Q: Which surface of the target does this binder cover? The target is the tRNA(adenine(34)) deaminase from Stappiaceae, an enzyme that converts adenosine to inosine in tRNA, and the binder is a nanobody. Residues are counted straight along each chain as shown, not by an antibody scheme.
Target sequence: MRALQHIDHHTFMSAALQEAEQAGFAGDLPIGAVVICDGEIVGRGRNRIRSRSDKLRHAEVEALETSRHVRASRHKDCVLYTTTEPCVMCLGTIIMADVRHVFFGLPDPARGGSDMMALVPYAADQIHTYEGGILARDSEQLWRRFEQRLP
Starting binder sequence: QVQLVESGGGSVQPGESLRLSCQASGRVLKIYFMAWYRQAPGKQRELVARINILGRINYGDSAWGRFTISRDNTRNTVYLQMTSLNVEDTAVYYCNGLIYSSSGYVTIAFYWGRGTQVTVSS

Modelled complex:
């Protein structure tokens, strides 16, 4: 996608990292996400598993939920940024929300969606862009701070 | 950085065969899948075949049992054997892979080759 070749990864991943940092401050996992449509942030999300006592409260899900009204009213591809590779639940949610472009920070070979795409042709067919490593050191630093606060 | 390099394209007559190769270079940690896509003039890019880390193969509609994907894991290389070629197979053939790599910092991404032209004409 030629439009994605000029996208400002630093700006949008930095916004996802702000959400991740706030999740960490709240005692949740330091994971954040944003949804971008037409160069604008239209949804934000952060992990709230502990603060909401709900294991389904992943950053990606919240970002997709908060962007719903804009995504429903347009026909252009939207883009998701998340600070850690989406898990299988979140990749499925991304696919069902008709988001085909995913950028992330830290890879997660144990729980990430890459194995789903390797083994489920439907998933591989639906995702058009999947690229990690964006500001991954910043995401790693947030994880280190979170781990240092554990007993 | 990982690069996908295709080779083996060229011009042939209907009924002939070609074998395409694609090698992933760089510091590869894991290949989730490698695949061939093609794009004919004026058409959208379409899947030809995909082979995953377990060796399972998923063929696109255009392969019609005439094309076979295979791999050499020791060389991080995937092949497309094309037989009984016809004019409708004329396209740029692209290598694609979902690859876990380390080129400094570890990452996972889709990679695309630059493509190799296959032309079938009498």

A: It covers a patch built from a helix (Ser114 to Leu119), a strand (Thr129 to Gly132) and nearby loops. Everything here, structures and outcomes alike, is computed; no assay has tested any of it. In the starting model, the binder's CDR1 places Lys30 in a salt bridge with Asp115, Tyr32 against Ser114, Asp115 and Ala118, and Phe33 against Met117 and Ala124. In CDR2, Arg50 pairs with Asp125. CDR3 runs along the strand, where Ile108 and Phe110 form backbone-to-backbone hydrogen bonds with Gly132 and Tyr130.

Q: Determine whether Y32H/L98T/I108N, one edit in CDR1 and two in CDR3, retains, exceeds or falls short of the parent sequence's binding.

A: It is predicted to fall far short, so the parent sequence stays. Tyr32 and Leu98 both rest on the helix, and Ile108 fills a spot between Pro107, Ser114 and Tyr130. None of the three replacements settles into a reliable modelled position. Probably the loss of greasy surface hurts, but the edits came together and can't be ranked.

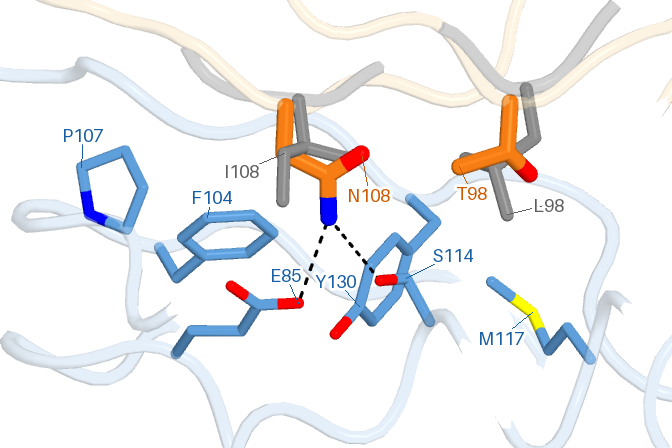
Close-up of I108N/L98T, with the old side chains gray, the new ones orange and the target's Glu85, Phe104, Pro107, Ser114, Met117 and Tyr130 blue. Each close-up shows one of several predicted models, with close polar atoms joined by dashes; the discussion ignores those that don't recur across predictions.

Q: Does Y32R alone, in CDR1, give better affinity than the parent sequence has?

A: No, the predicted affinity is much poorer, and Tyr32 stays. Arg32 forms a salt bridge with the target's Asp115 and still touches Ala118, but the binder's Lys30 loses its own bridge to Asp115. The likely reason is that one charge pair merely replaces another while the aromatic ring is gone. Contacts from Tyr100 to Pro109 and from Ile108 to Pro107 vanish too.

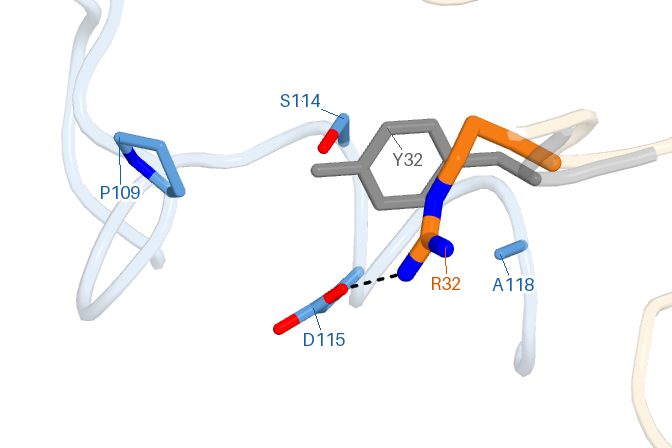
Close-up of Y32R with the target's Pro109, Ser114, Asp115 and Ala118.

Q: Explain what Y32H/L98F/A109W does to binding. Ala109 sits in CDR3, beside the target's Glu131.

A: It is predicted to impair binding severely, and none of it is kept. Tyr32 and Leu98 lose their modelled footing on the helix, and Trp109 finds no dependable place near Glu131. A large ring where a tiny side chain sat may be hard to accommodate, though the design can't say which edit costs most.

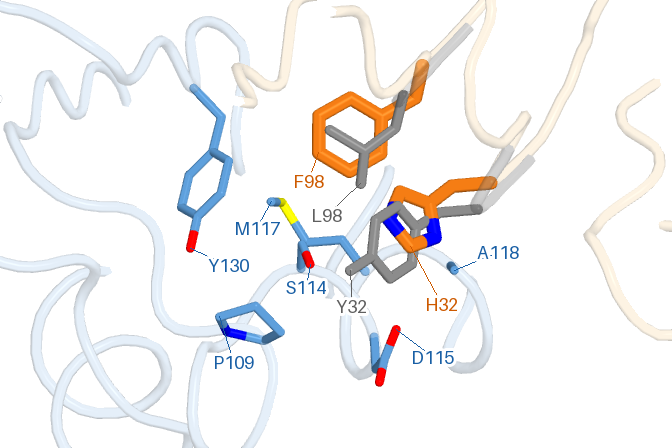
Close-up of Y32H/L98F with the target's Pro109, Ser114, Asp115, Met117, Ala118 and Tyr130.

Q: Tag the I108H design, a single CDR3 edit: better, worse or tie?

A: Worse, by a large predicted margin; Ile108 stays. His108 keeps the backbone hydrogen bond with Gly132 and the contact with Ser114, but gives up Pro107 and Tyr130. A polar ring is probably a poor substitute for a compact, branched aliphatic side chain here.

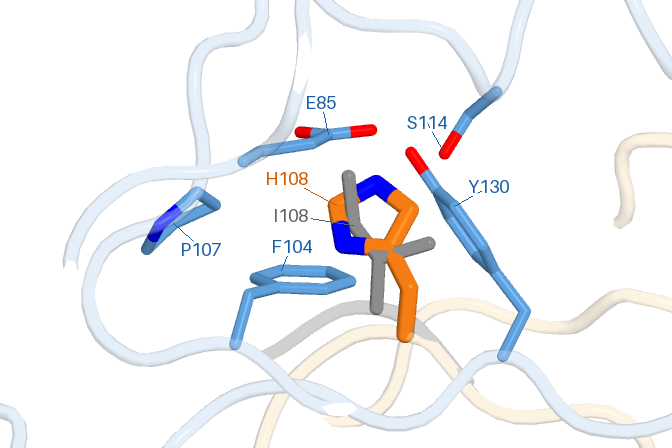
Close-up of I108H with the target's Glu85, Phe104, Pro107, Ser114 and Tyr130.

Q: Determine whether I53F, in CDR2, retains, exceeds or falls short of the parent sequence's binding.

A: It is predicted to exceed it, so Phe53 joins the parent sequence. Ile53 makes no steady contact with the target, whereas Phe53 lies against Ala118 and Leu119 on the helix. The larger aromatic side chain probably buries hydrophobic surface that was left uncovered.

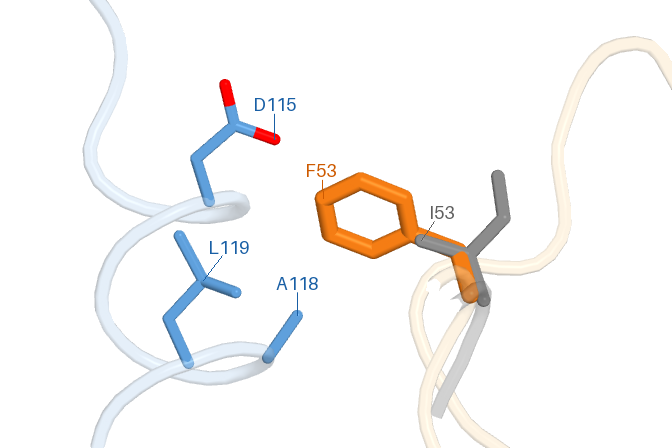
Close-up of I53F with the target's Asp115, Ala118 and Leu119.

Q: With Phe53 in place, does R50H, also in CDR2, give better affinity?

A: No, poorer affinity is predicted, and Arg50 stays. Arg50 holds a salt bridge with Asp125. His50 drops it and leans on Ala118 and Pro121 instead, while the binder's Tyr37 picks up a hydrogen bond to Asp125. The plausible cost is the lost charge pair, which the new contacts don't seem to repay in this sequence.

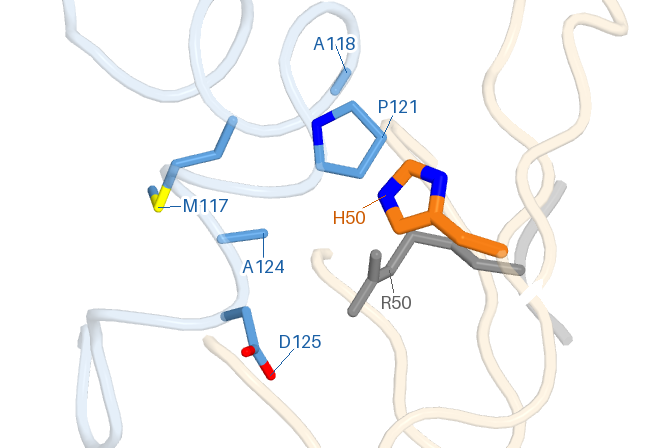
Close-up of R50H with the target's Met117, Ala118, Pro121, Ala124 and Asp125.

Q: Explain what Y105I/I108T, two CDR3 edits, does to binding.

A: It is predicted to leave binding about unchanged, so the parent sequence is kept. Tyr105 touches Leu106, Ala136 and Arg137 and hydrogen-bonds to Glu140; Ile105 touches only Gly133. Thr108 loses its side-chain contacts but keeps the backbone bond with Gly132. Like Ile, Thr is compact and branched, which may help it fit. Whether one edit offsets the other is unknown.

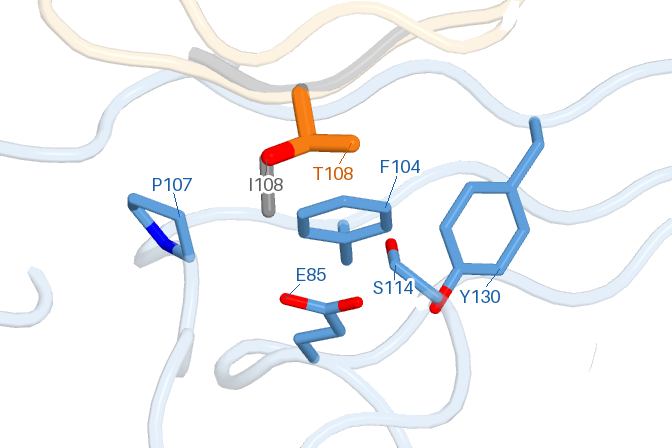
Close-up of I108T with the target's Glu85, Phe104, Pro107, Ser114 and Tyr130.

Q: Tag Y32N/F110N: better, worse or tie? Phe110 lies in CDR3, over Met117 and the run from Ile127 to Tyr130.

A: Worse, by a large predicted margin, and neither edit is kept. Asn32 reaches only Ala118, and Lys30's bridge to Asp115 goes. Asn110 gains hydrogen bonds to the backbone of Ile127 and His128, yet of Phe110's side-chain packing only that on Tyr130 survives. Two aromatic rings are swapped for small polar groups, a likely cause, with the shares unresolved.

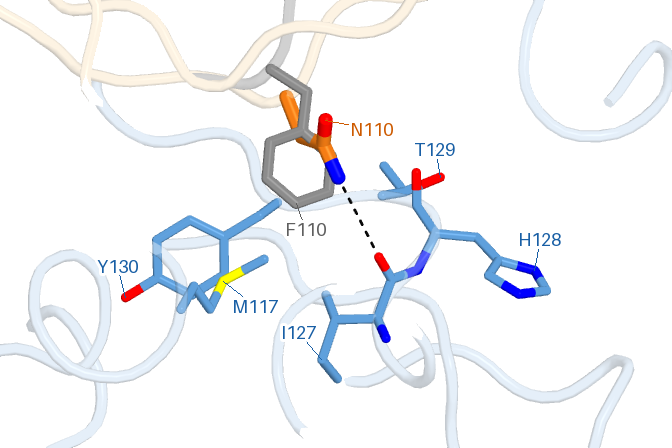
Close-up of F110N with the target's Met117, Ile127, His128, Thr129 and Tyr130.

Q: Determine whether A109D, alone in CDR3, retains, exceeds or falls short of the parent sequence's binding.

A: It is expected to fall far short, so Ala109 stays. Ala109 sits against the target's Glu131, and Asp109 has no reliable modelled position. Putting a negative charge next to another negative charge probably causes repulsion.

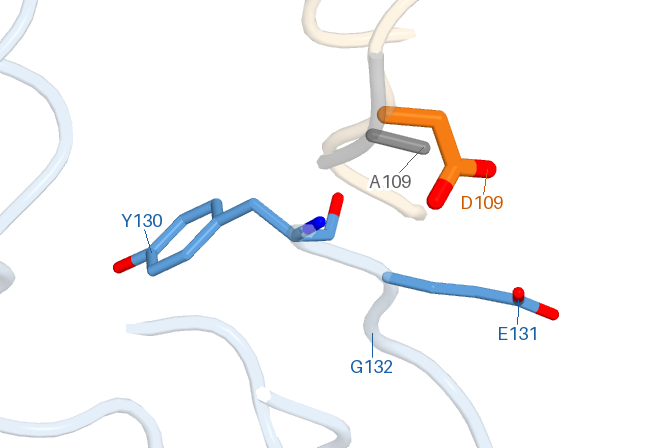
Close-up of A109D with the target's Tyr130, Glu131 and Gly132.

Q: Does I108Y give better affinity than the parent sequence has?

A: No, much poorer affinity is predicted, and Ile108 stays. Its contacts with Pro107, Ser114 and Tyr130 have no dependable replacement, because Tyr108 can't be placed with confidence. Tyr is considerably bulkier than Ile, so crowding is a reasonable guess.

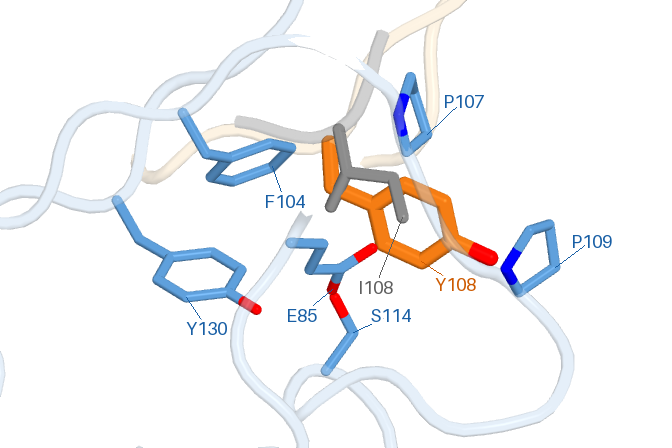
Close-up of I108Y with the target's Glu85, Phe104, Pro107, Pro109, Ser114 and Tyr130.

Q: Explain what Y100A/Y105I, both in CDR3, does to binding.

A: Binding is predicted to stay about the same, and the parent sequence is kept. Ala100 abandons Pro109. Ile105 still touches Ala136 and Arg137 but loses the hydrogen bond to Glu140. These contacts look peripheral, since removing them together costs little, though one edit could be masking the other.

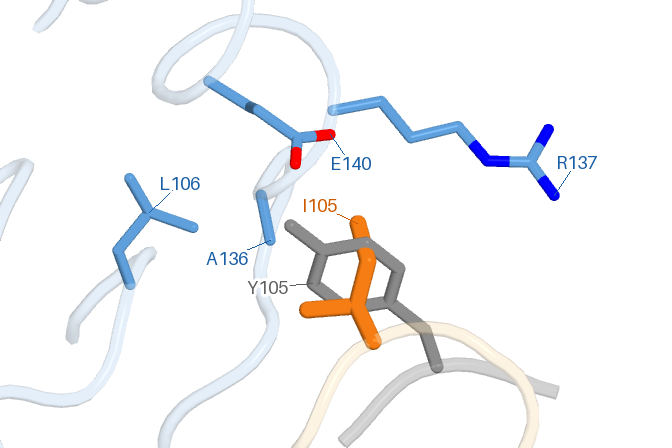
Close-up of Y105I with the target's Leu106, Ala136, Arg137 and Glu140.

Q: Tag F110N, this time on its own.

A: Worse, by prediction, so Phe110 stays. Asn110 keeps the backbone bond with Tyr130, but its side chain loses Met117, Ile127, His128, Thr129 and Tyr130. A short polar group probably can't replace that broad hydrophobic contact.

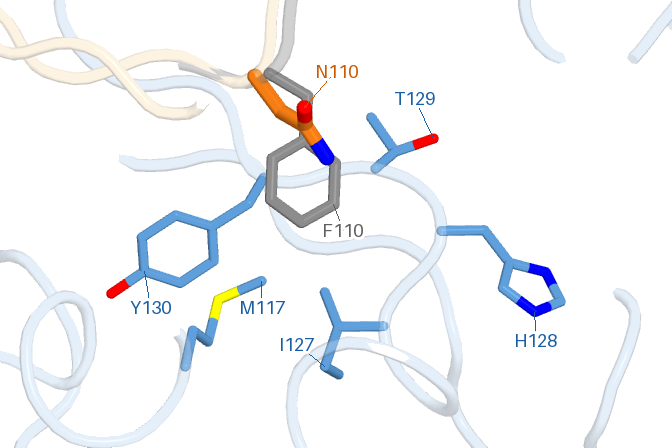
Close-up of F110N with the target's Met117, Ile127, His128, Thr129 and Tyr130.

Q: Determine whether F53V/A109T/F110W, one CDR2 edit and two in CDR3, retains, exceeds or falls short of the parent sequence's binding.

A: It is predicted to fall far short, and nothing is carried forward. Val53 no longer reaches Ala118 and Leu119, probably because it is smaller. Thr109 trades its contact with Glu131 for a hydrogen bond to Tyr130's backbone, and Trp110 touches only Ile127 and His128. The blame can't be divided.

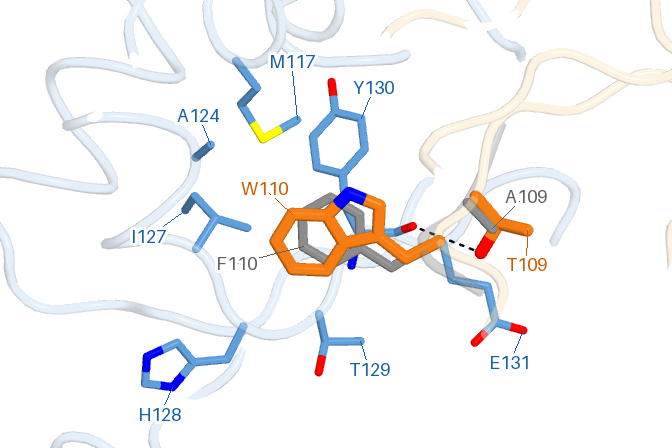
Close-up of F110W/A109T with the target's Met117, Ala124, Ile127, His128, Thr129, Tyr130 and Glu131.

Q: Does R50H/Y105R/F110M give better affinity than the parent sequence has?

A: Yes, better affinity is predicted, and all three edits are carried forward. His50 again swaps Asp125 for Ala118 and Pro121, with Tyr37 bonding to Asp125. Arg105 forms a salt bridge with Glu131, and its side chain hydrogen-bonds to Gly133's backbone. Met110 keeps Ile127, His128 and Tyr130. Arg105's positive charge suits this acidic edge, a likely help, but no single edit earns the credit.

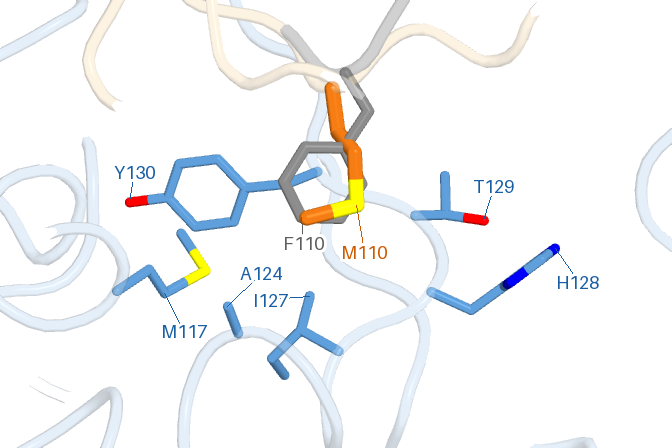
Close-up of F110M with the target's Met117, Ala124, Ile127, His128, Thr129 and Tyr130.

Q: Explain what N58K/V106P does to binding. Residue 58 is in CDR2 and 106 in CDR3.

A: It is predicted to enhance binding, so both edits join the parent sequence. Lys58 stays against Pro121 as Asn58 did, and Pro106 makes the same marginal contact with Pro107 as Val106. Arg105 now pairs with Glu140 and lets go of Gly133. That shift may contribute, but the contacts don't clearly explain the gain or separate the edits.

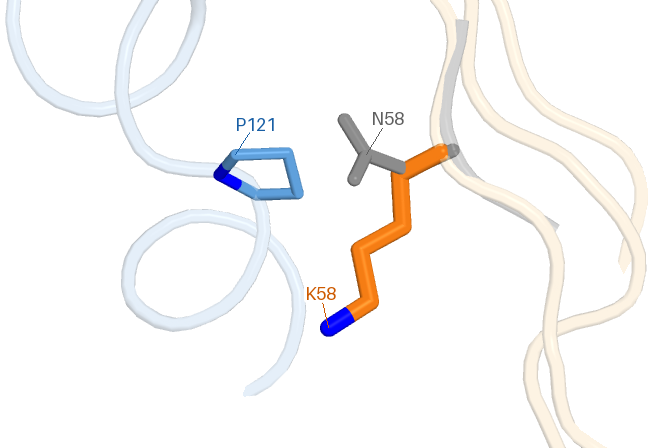
Close-up of N58K with the target's Pro121.

Q: Tag Y32N/R105N/M110H: better, worse or tie?

A: Worse, by a large predicted margin; the parent sequence stands. Asn32 hydrogen-bonds to Asp115 but loses Ser114 and Ala118. Asn105 has no charge with which to hold Glu140. His110 keeps Ile127 and Tyr130 and adds a hydrogen bond to Tyr130's backbone. Losing the ring at 32 and the charge at 105 probably outweighs those polar gains, though the three edits aren't separated.

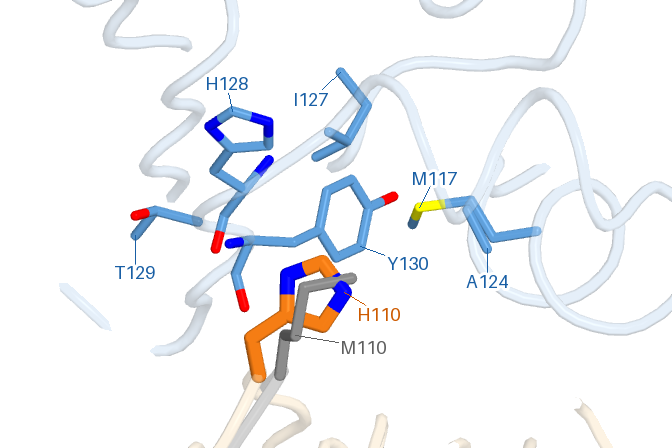
Close-up of M110H with the target's Met117, Ala124, Ile127, His128, Thr129 and Tyr130.

Q: Which design is best overall?

A: The parent sequence as it now stands, carrying R50H/I53F/N58K/Y105R/V106P/F110M. It is predicted to bind far better than the starting design, and its interface is modelled with confidence, but real binding remains unknown.
Final binder sequence: QVQLVESGGGSVQPGESLRLSCQASGRVLKIYFMAWYRQAPGKQRELVAHINFLGRIKYGDSAWGRFTISRDNTRNTVYLQMTSLNVEDTAVYYCNGLIYSSSGRPTIAMYWGRGTQVTVSS

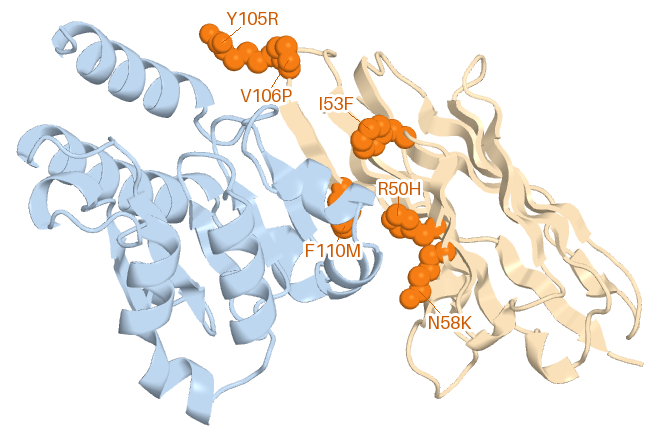
The whole final complex, target pale blue and binder pale orange, with the side chains that differ from the start as orange spheres.

Q: What, then, does this target want from a binder?

A: The predictions favor an aromatic Tyr at 32 on the helix, since Arg alone fails there and His and Asn fail in combinations. They favor Phe at 53, which covers Ala118 and Leu119. At 108 they favor compact, branched Ile; Thr is tolerated alongside Y105I, while His and Tyr are costly. Position 110 wants a hydrophobic side chain: Phe serves, Met appears in an improved combination, and Asn alone is worse. Trp and His there occur only in losing combinations.

Ala109 is best left small and uncharged, above all not acidic beside Glu131. Position 105 is more forgiving: Ile appears in two ties, and Arg, near Glu131 and Glu140, in the improved designs. His50 depends on context, losing alone but present in a winning combination. Leu98 was changed only in losing combinations, so keeping it is the cautious choice. The gain with Lys58 and Pro106 remains shared and largely unexplained. Above all, avoid trading hydrophobic contact on the helix and strand for a few new polar bonds.